How can a small protein grip an exposed strand, where backbone groups need hydrogen-bond partners and greasy side chains lie beside charged loops? That is the problem at this site on a chemotaxis phosphatase CheX-like domain-containing protein from Desulfobulbaceae.

Target: MTERDIEVFIDGIKHYFRTSTEIDIVVETPYLISADEISVNDYTGIIGISGERKGFVLVTAPTVMLRYLVLSLGEKAVTPDLVHDVIGEVANTISGNARRSFGPGFMISVPLIVQGQPERIGAAKDTNGYVIPSRWNTFPFQLVVSLQ

Starting 93-residue minibinder: MKRYRVYNPRTSVNIDEDLENGVILVRIEFDDGSVAETEFKLEDGITAQDVLDWAIDVGFEGLTPEEIVEKLRERAKEKMLERYLEGLEEYEQ

Predicted starting complex, target first:
């Protein structure tokens, strides 16, 4: 996975929040982790990647951040189902937009949503992922990506 | 008391740790109304984290609720065997 690949996802994060909300996201310095030991928050959306590239995109955020995001998207009431849906939609939109950079051989799955805060999530064995930490409206938001 | 839900639009896997009864309850529901349930014993060394990891890894595509249960139980058997073998190695030194 290259620096250019990471930049695609950094740009994707910035684009999503700028076009979907009135508040720009602040992206922080990416770092490497084991994809078997991903630390997560209250809600996590996972997208599998297949085709010419293999890997995943994982996004995670606390409940409070997602509730504000749901309101920022124009919803009049916040329900648990809307919070579930929004984390998956964030993952889906960022990954789908990344396809424009990687080409039609970049296939994405339907989002898998995890509710609860396990100590870790093992998204892939024997590989690394890049964490792209961010803050939106002072809340943490994190994307983890691994591409082979 | 841990509670996890693994979900997509057509399937949910609910994982509930019941410390009072020493079990992990797993309920799988599909959007067509089909359901499968299983449980694991904490005394067997199975944790809610284990079941969560297995559910994510197994996935749901192309599987029935019963097939998902079968795959989760296969993972549990593998873990119980691995723990047993590790115990033998420590004993033999």

All structures and binding outcomes here are computed, not measured. Each candidate mutates the parent, the best binder so far.

## Candidate 1

Q: Binder loop residue N8 grazes target V110 and P111. After N8S, is binding more or less avid?

A: Less avid, the prediction suggests. Serine brushes target P111 and L112. Binder Y7 gains a hydrogen bond, but Y4, V6 and I56 lose some packing, which may explain the decline.

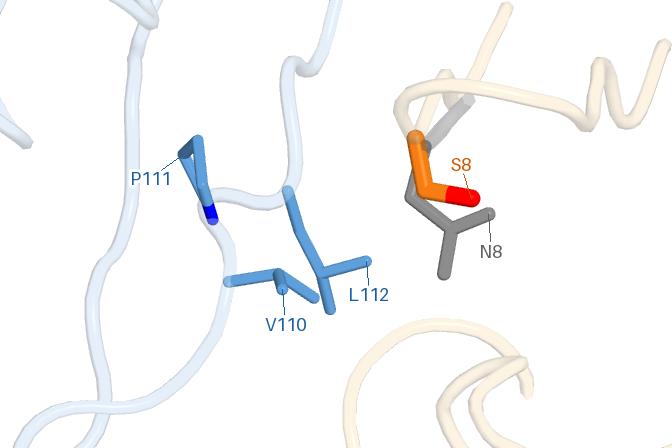
N8S beside target V110, P111 and L112, with the old side chain gray, the new orange and target residues blue. Each close-up shows one of several predicted models, with close polar atoms joined by dashes; only those that persist from model to model count as bonds in the text.

## Candidate 2

Q: Binder Y7 pairs with target I113, while helix residues Q49 and D53 engage target R120. Does Y7F+Q49W+D53E improve binding, or is it a liability?

A: Neither; it's predicted to be roughly neutral, so the parent stays. F7 and W49 preserve the old contacts, and F7 also meets target H84. E53 trades the salt bridge for a hydrogen bond to target G122's backbone. Individual effects could cancel.

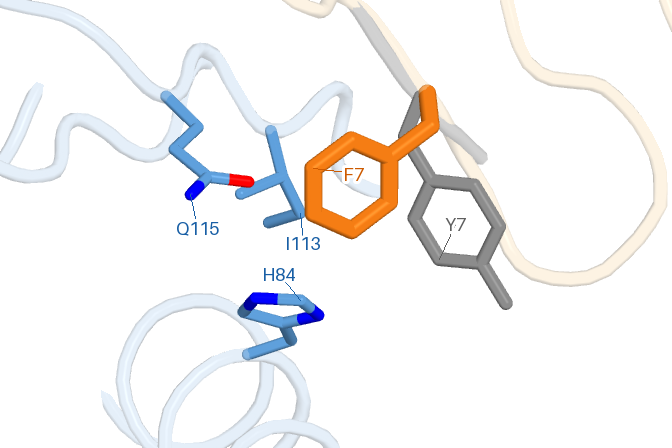
Y7F with target H84, I113 and Q115.

## Candidate 3

Q: Binder Q49 lies against target R120 and hydrogen-bonds to its backbone. How does Q49N bind compared with the parent?

A: More tightly, as modelled, and it becomes the parent. The shorter amide keeps the hydrogen bond but sheds the packing, so the contacts don't explain the gain.

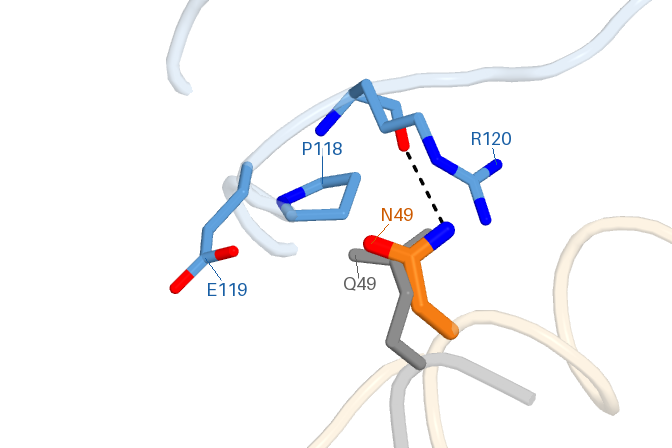
Q49N beside target P118, E119 and R120.

## Candidate 4

Q: Binder strand residue Y7 rests against target H84 and I113. If I introduce Y7I, does binding go down?

A: Yes, predicted binding drops sharply. Isoleucine keeps the backbone pairing and H84 contact but loses I113 packing, and binder V6 loses target V114. A short, beta-branched side chain may fit poorly here.

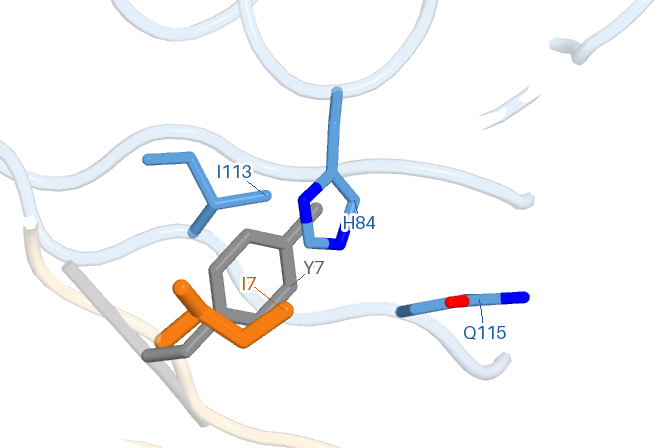
Y7I with target H84, I113 and Q115.

## Candidate 5

Q: Binder V6, on the same strand, sits against target V114. How does V6Q change predicted affinity?

A: It falls steeply, and no reliable bound arrangement emerges. A polar amide probably suits this hydrophobic spot badly, giving up water without finding new partners.

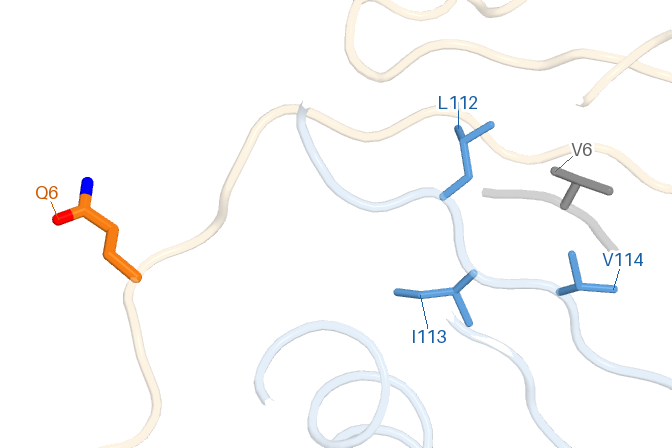
V6Q overlaid on the parent's pose, with target L112, I113 and V114.

## Candidate 6

Q: Binder loop residue E61 just reaches target V110. After E61D, is binding more or less avid?

A: Apparently neither; computed binding looks unchanged, and E61 stays. The shorter acid makes no lasting contact, and there is probably little to lose.

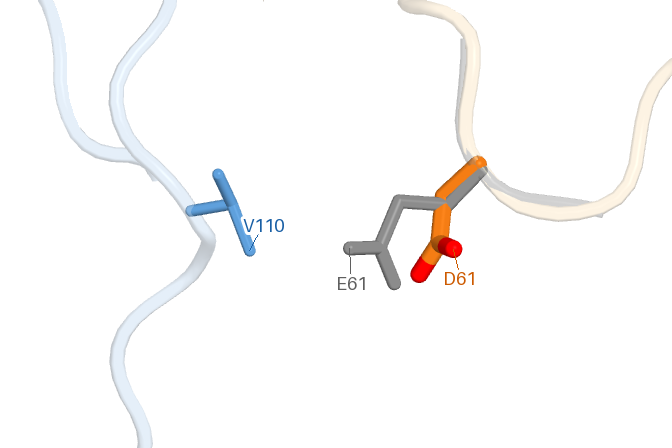
E61D near target V110.

## Candidate 7

Q: Binder Y7 leans on target H84 and I113. Does Y7R improve binding, or is it a liability?

A: Neither; it's about neutral in the model, and Y7 stays. Arginine keeps the backbone pairing and both touches and hydrogen-bonds to H84, perhaps offsetting lost I113 packing.

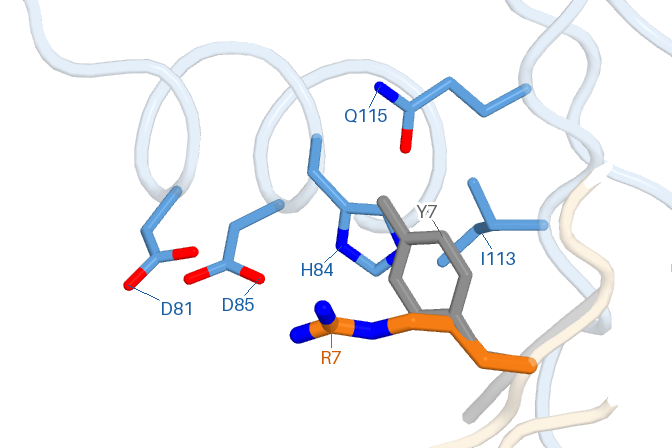
Y7R among target D81, H84, D85, I113 and Q115.

## Candidate 8

Q: Binder D53 forms a salt bridge with target R120 and a hydrogen bond to target G122's backbone. How does D53Y compare with the parent?

A: It is predicted to bind more weakly. Tyrosine replaces both bonds with packing against target G122 and A123. A polar link here seems useful, and the earlier E53 retains one.

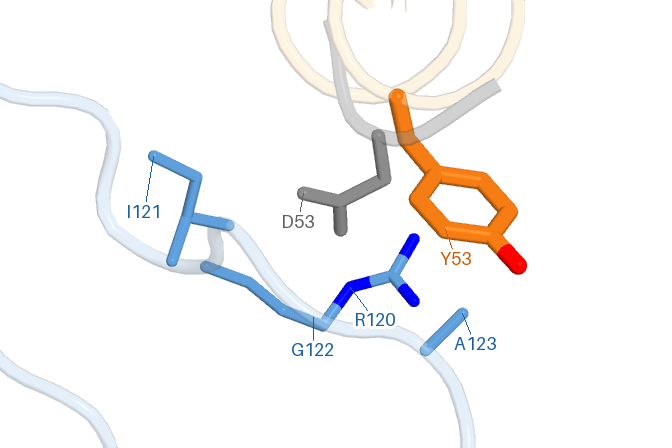
D53Y beside target R120, I121, G122 and A123.

## Candidate 9

Q: Binder strand residue Y4 covers target G116 and P118. If I introduce Y4E, does binding go down?

A: Yes, predicted binding drops greatly, leaving no dependable pose. Charged glutamate presumably cannot replace a broad ring lying against glycine and proline.

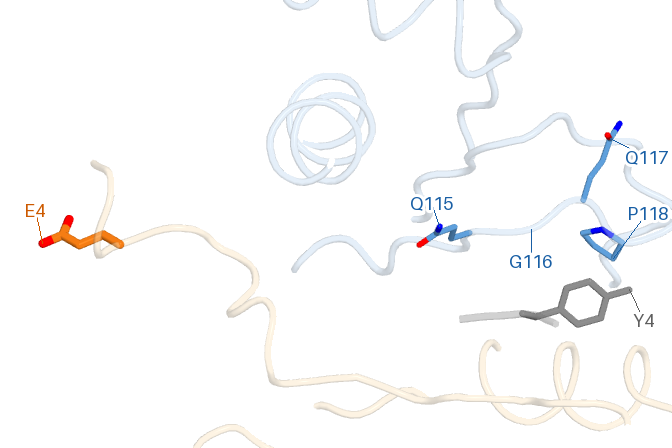
Y4E overlaid on the parent's pose, with target Q115 through P118.

## Candidate 10

Q: Binder W54, in the first helix, has no persistent target contact. How does W54F change predicted affinity?

A: It rises, and W54F is carried forward. Phenylalanine makes no steady contact either, so the effect is presumably indirect. Binder N49 gains a hydrogen bond to target E119's backbone and binder E82 a salt bridge to target K125, although binder R83 approaches the like-charged target R120.

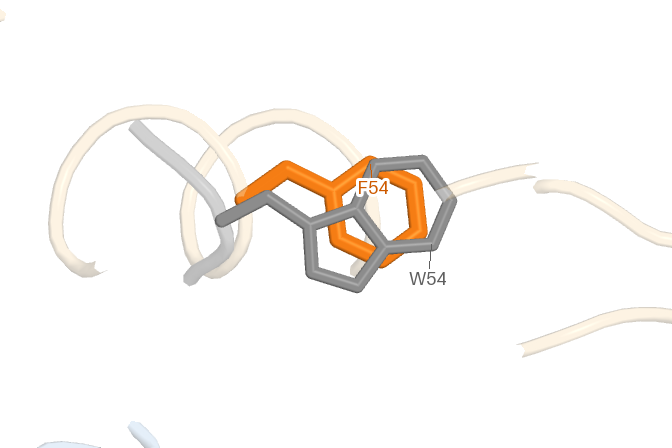
W54F, with no target residue close enough to draw.

## Candidate 11

Q: In this parent, Y7 contacts target H84 and I113 and also hydrogen-bonds to H84's backbone. After Y7I, is binding more or less avid?

A: Less avid again, by prediction. Strand pairing and H84 packing survive, but the H84 hydrogen bond and I113 packing go, suggesting that isoleucine lacks the reach.

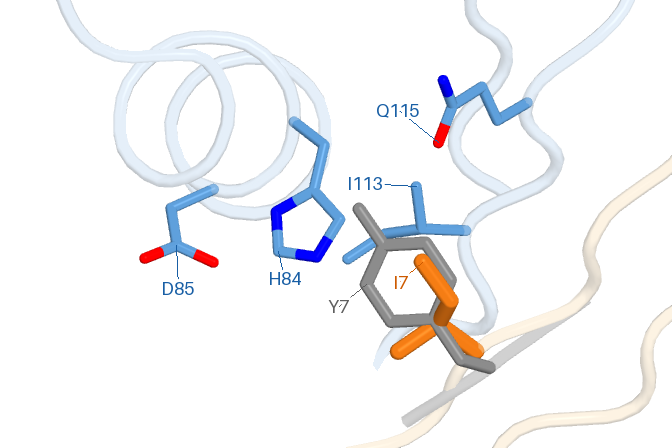
Y7I with target H84, D85, I113 and Q115.

## Candidate 12

Q: Binder helix residue L52 nestles against target V114 and P118. Does L52A improve binding, or is it a liability?

A: It's a major predicted liability. Alanine loses both contacts, and binder D53 loses its salt bridge to target R120. The truncation probably leaves a gap in the hydrophobic interface.

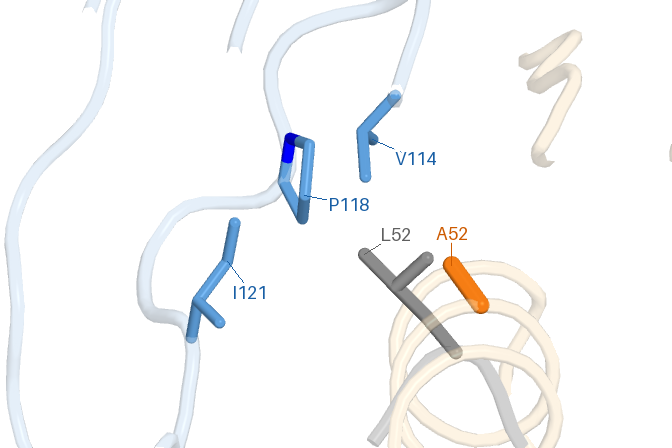
L52A facing target V114, P118 and I121.

## Candidate 13

Q: Binder R3 skims target Q115 and G116, binder R5 pairs backbones with Q115, and binder P9 grazes target V110. How does R3I+R5D+P9V compare with the parent?

A: Modelled binding is far weaker, with no trustworthy pose. Aspartate, a poor strand former, might disturb the pairing, but no single mutation can be blamed.

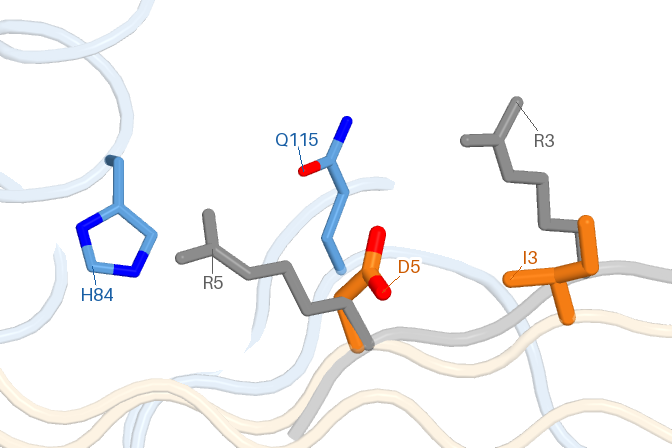
R3I+R5D with target H84 and Q115.

## Candidate 14

Q: In the binder's loops, N8 brushes target V110 through L112, P9 grazes V110, and F60 rests on L112. If I introduce N8G+P9N+F60L, does binding go down?

A: No, predicted binding goes up, and all three enter the parent. N9 now settles against V110, L60 keeps L112, and G8 makes only glancing contact. A more flexible loop may fit better, though the contributions cannot be separated.

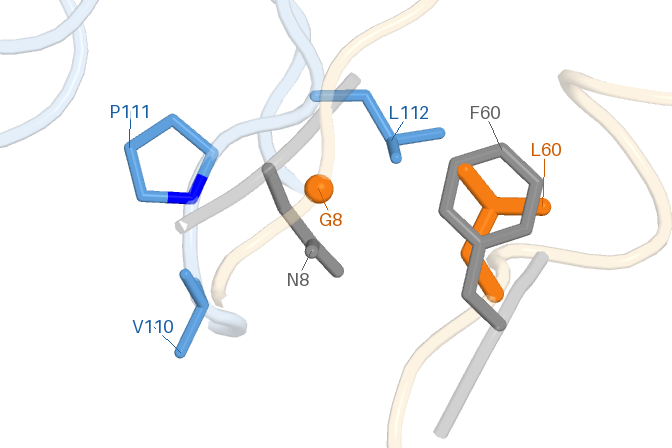
N8G+F60L beside target V110, P111 and L112.

## Candidate 15

Q: Binder Y4 still covers target G116 and P118. How does Y4S change predicted affinity?

A: It falls sharply. Serine merely brushes target Q115, and binder N9 and N49 also lose contacts. Together with Y4E, this suggests that the ring's broad surface matters.

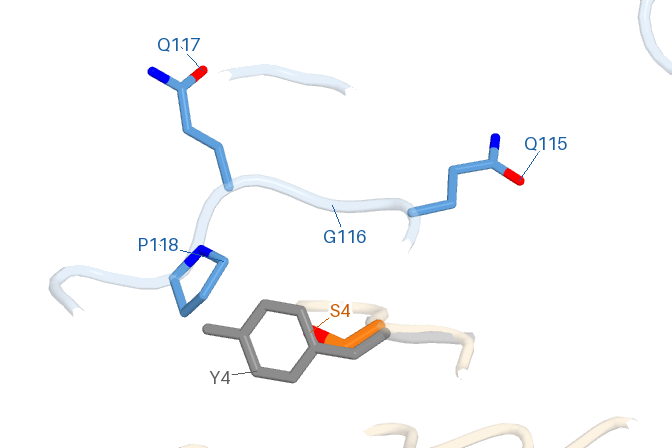
Y4S with target Q115 through P118.

## Candidate 16

Q: Binder helix residues V58, R75 and E90 lack stable target contacts. After V58I+R75K+E90P, is binding more or less avid?

A: Apparently neither; predicted binding is similar, and the parent stays. The replacements don't engage the target either, which probably explains the tolerance.

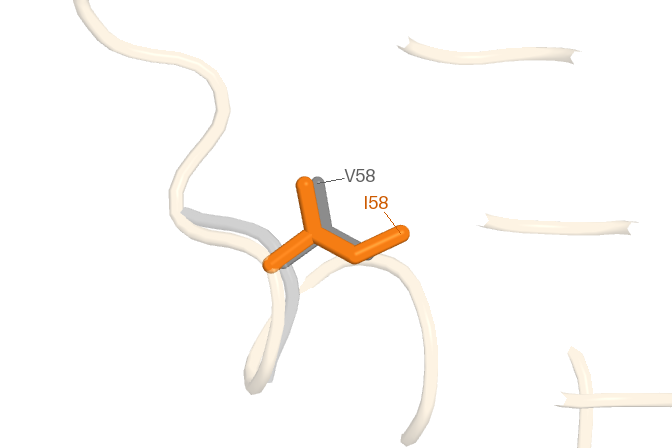
V58I, with no target residue near enough to show.

## Candidate 17

Q: Binder L25, in the third strand, makes no sustained target contact. Does L25A improve binding, or is it a liability?

A: Neither; it computes as roughly neutral and is not kept. Alanine likewise stays off the interface, and binder N9 loses its packing against target V110 at no evident cost.

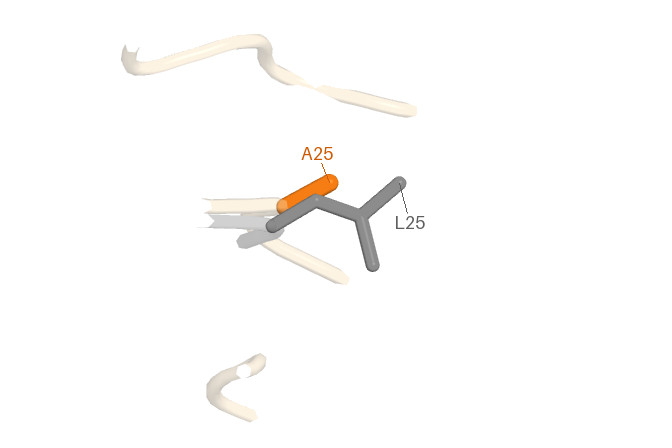
L25A, with no target residue within drawing range.

## What the target wants

The best design is candidate 14, carrying N8G+P9N+Q49N+W54F+F60L. It is predicted to bind far better than the start, with a confidently modelled interface.

Final sequence: MKRYRVYGNRTSVNIDEDLENGVILVRIEFDDGSVAETEFKLEDGITANDVLDFAIDVGLEGLTPEEIVEKLRERAKEKMLERYLEGLEEYEQ

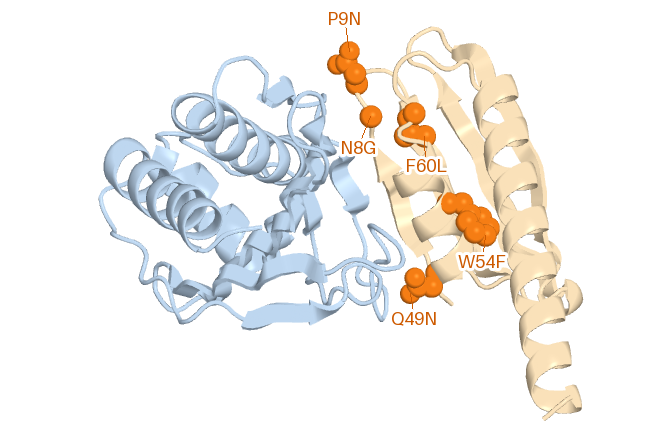
The final complex, with the target pale blue, the binder pale orange and side chains differing from the start as orange spheres.

The predictions favor a binder strand whose positions 5 and 7 pair with the backbones of target Q115 and I113. They favor an aromatic ring at 4 over target G116 and P118, a compact hydrophobe at 6 against target V114, and a long side chain at 7, such as tyrosine or arginine, reaching target H84.

On the binder's helix, the favored arrangement has hydrophobic L52 and I56 covering the patch around target V114, with a short amide at 49 and an acid at 53 bonding to the backbone of the target's E119–G122 loop. Binder F54 appears to help indirectly, while G8, N9 and L60 are supported only as a set.

The predictions argue against small or acidic residues at 4, glutamine at 6, isoleucine at 7, serine at 8, truncation at 52, tyrosine at 53, and the combination R3I+R5D+P9V.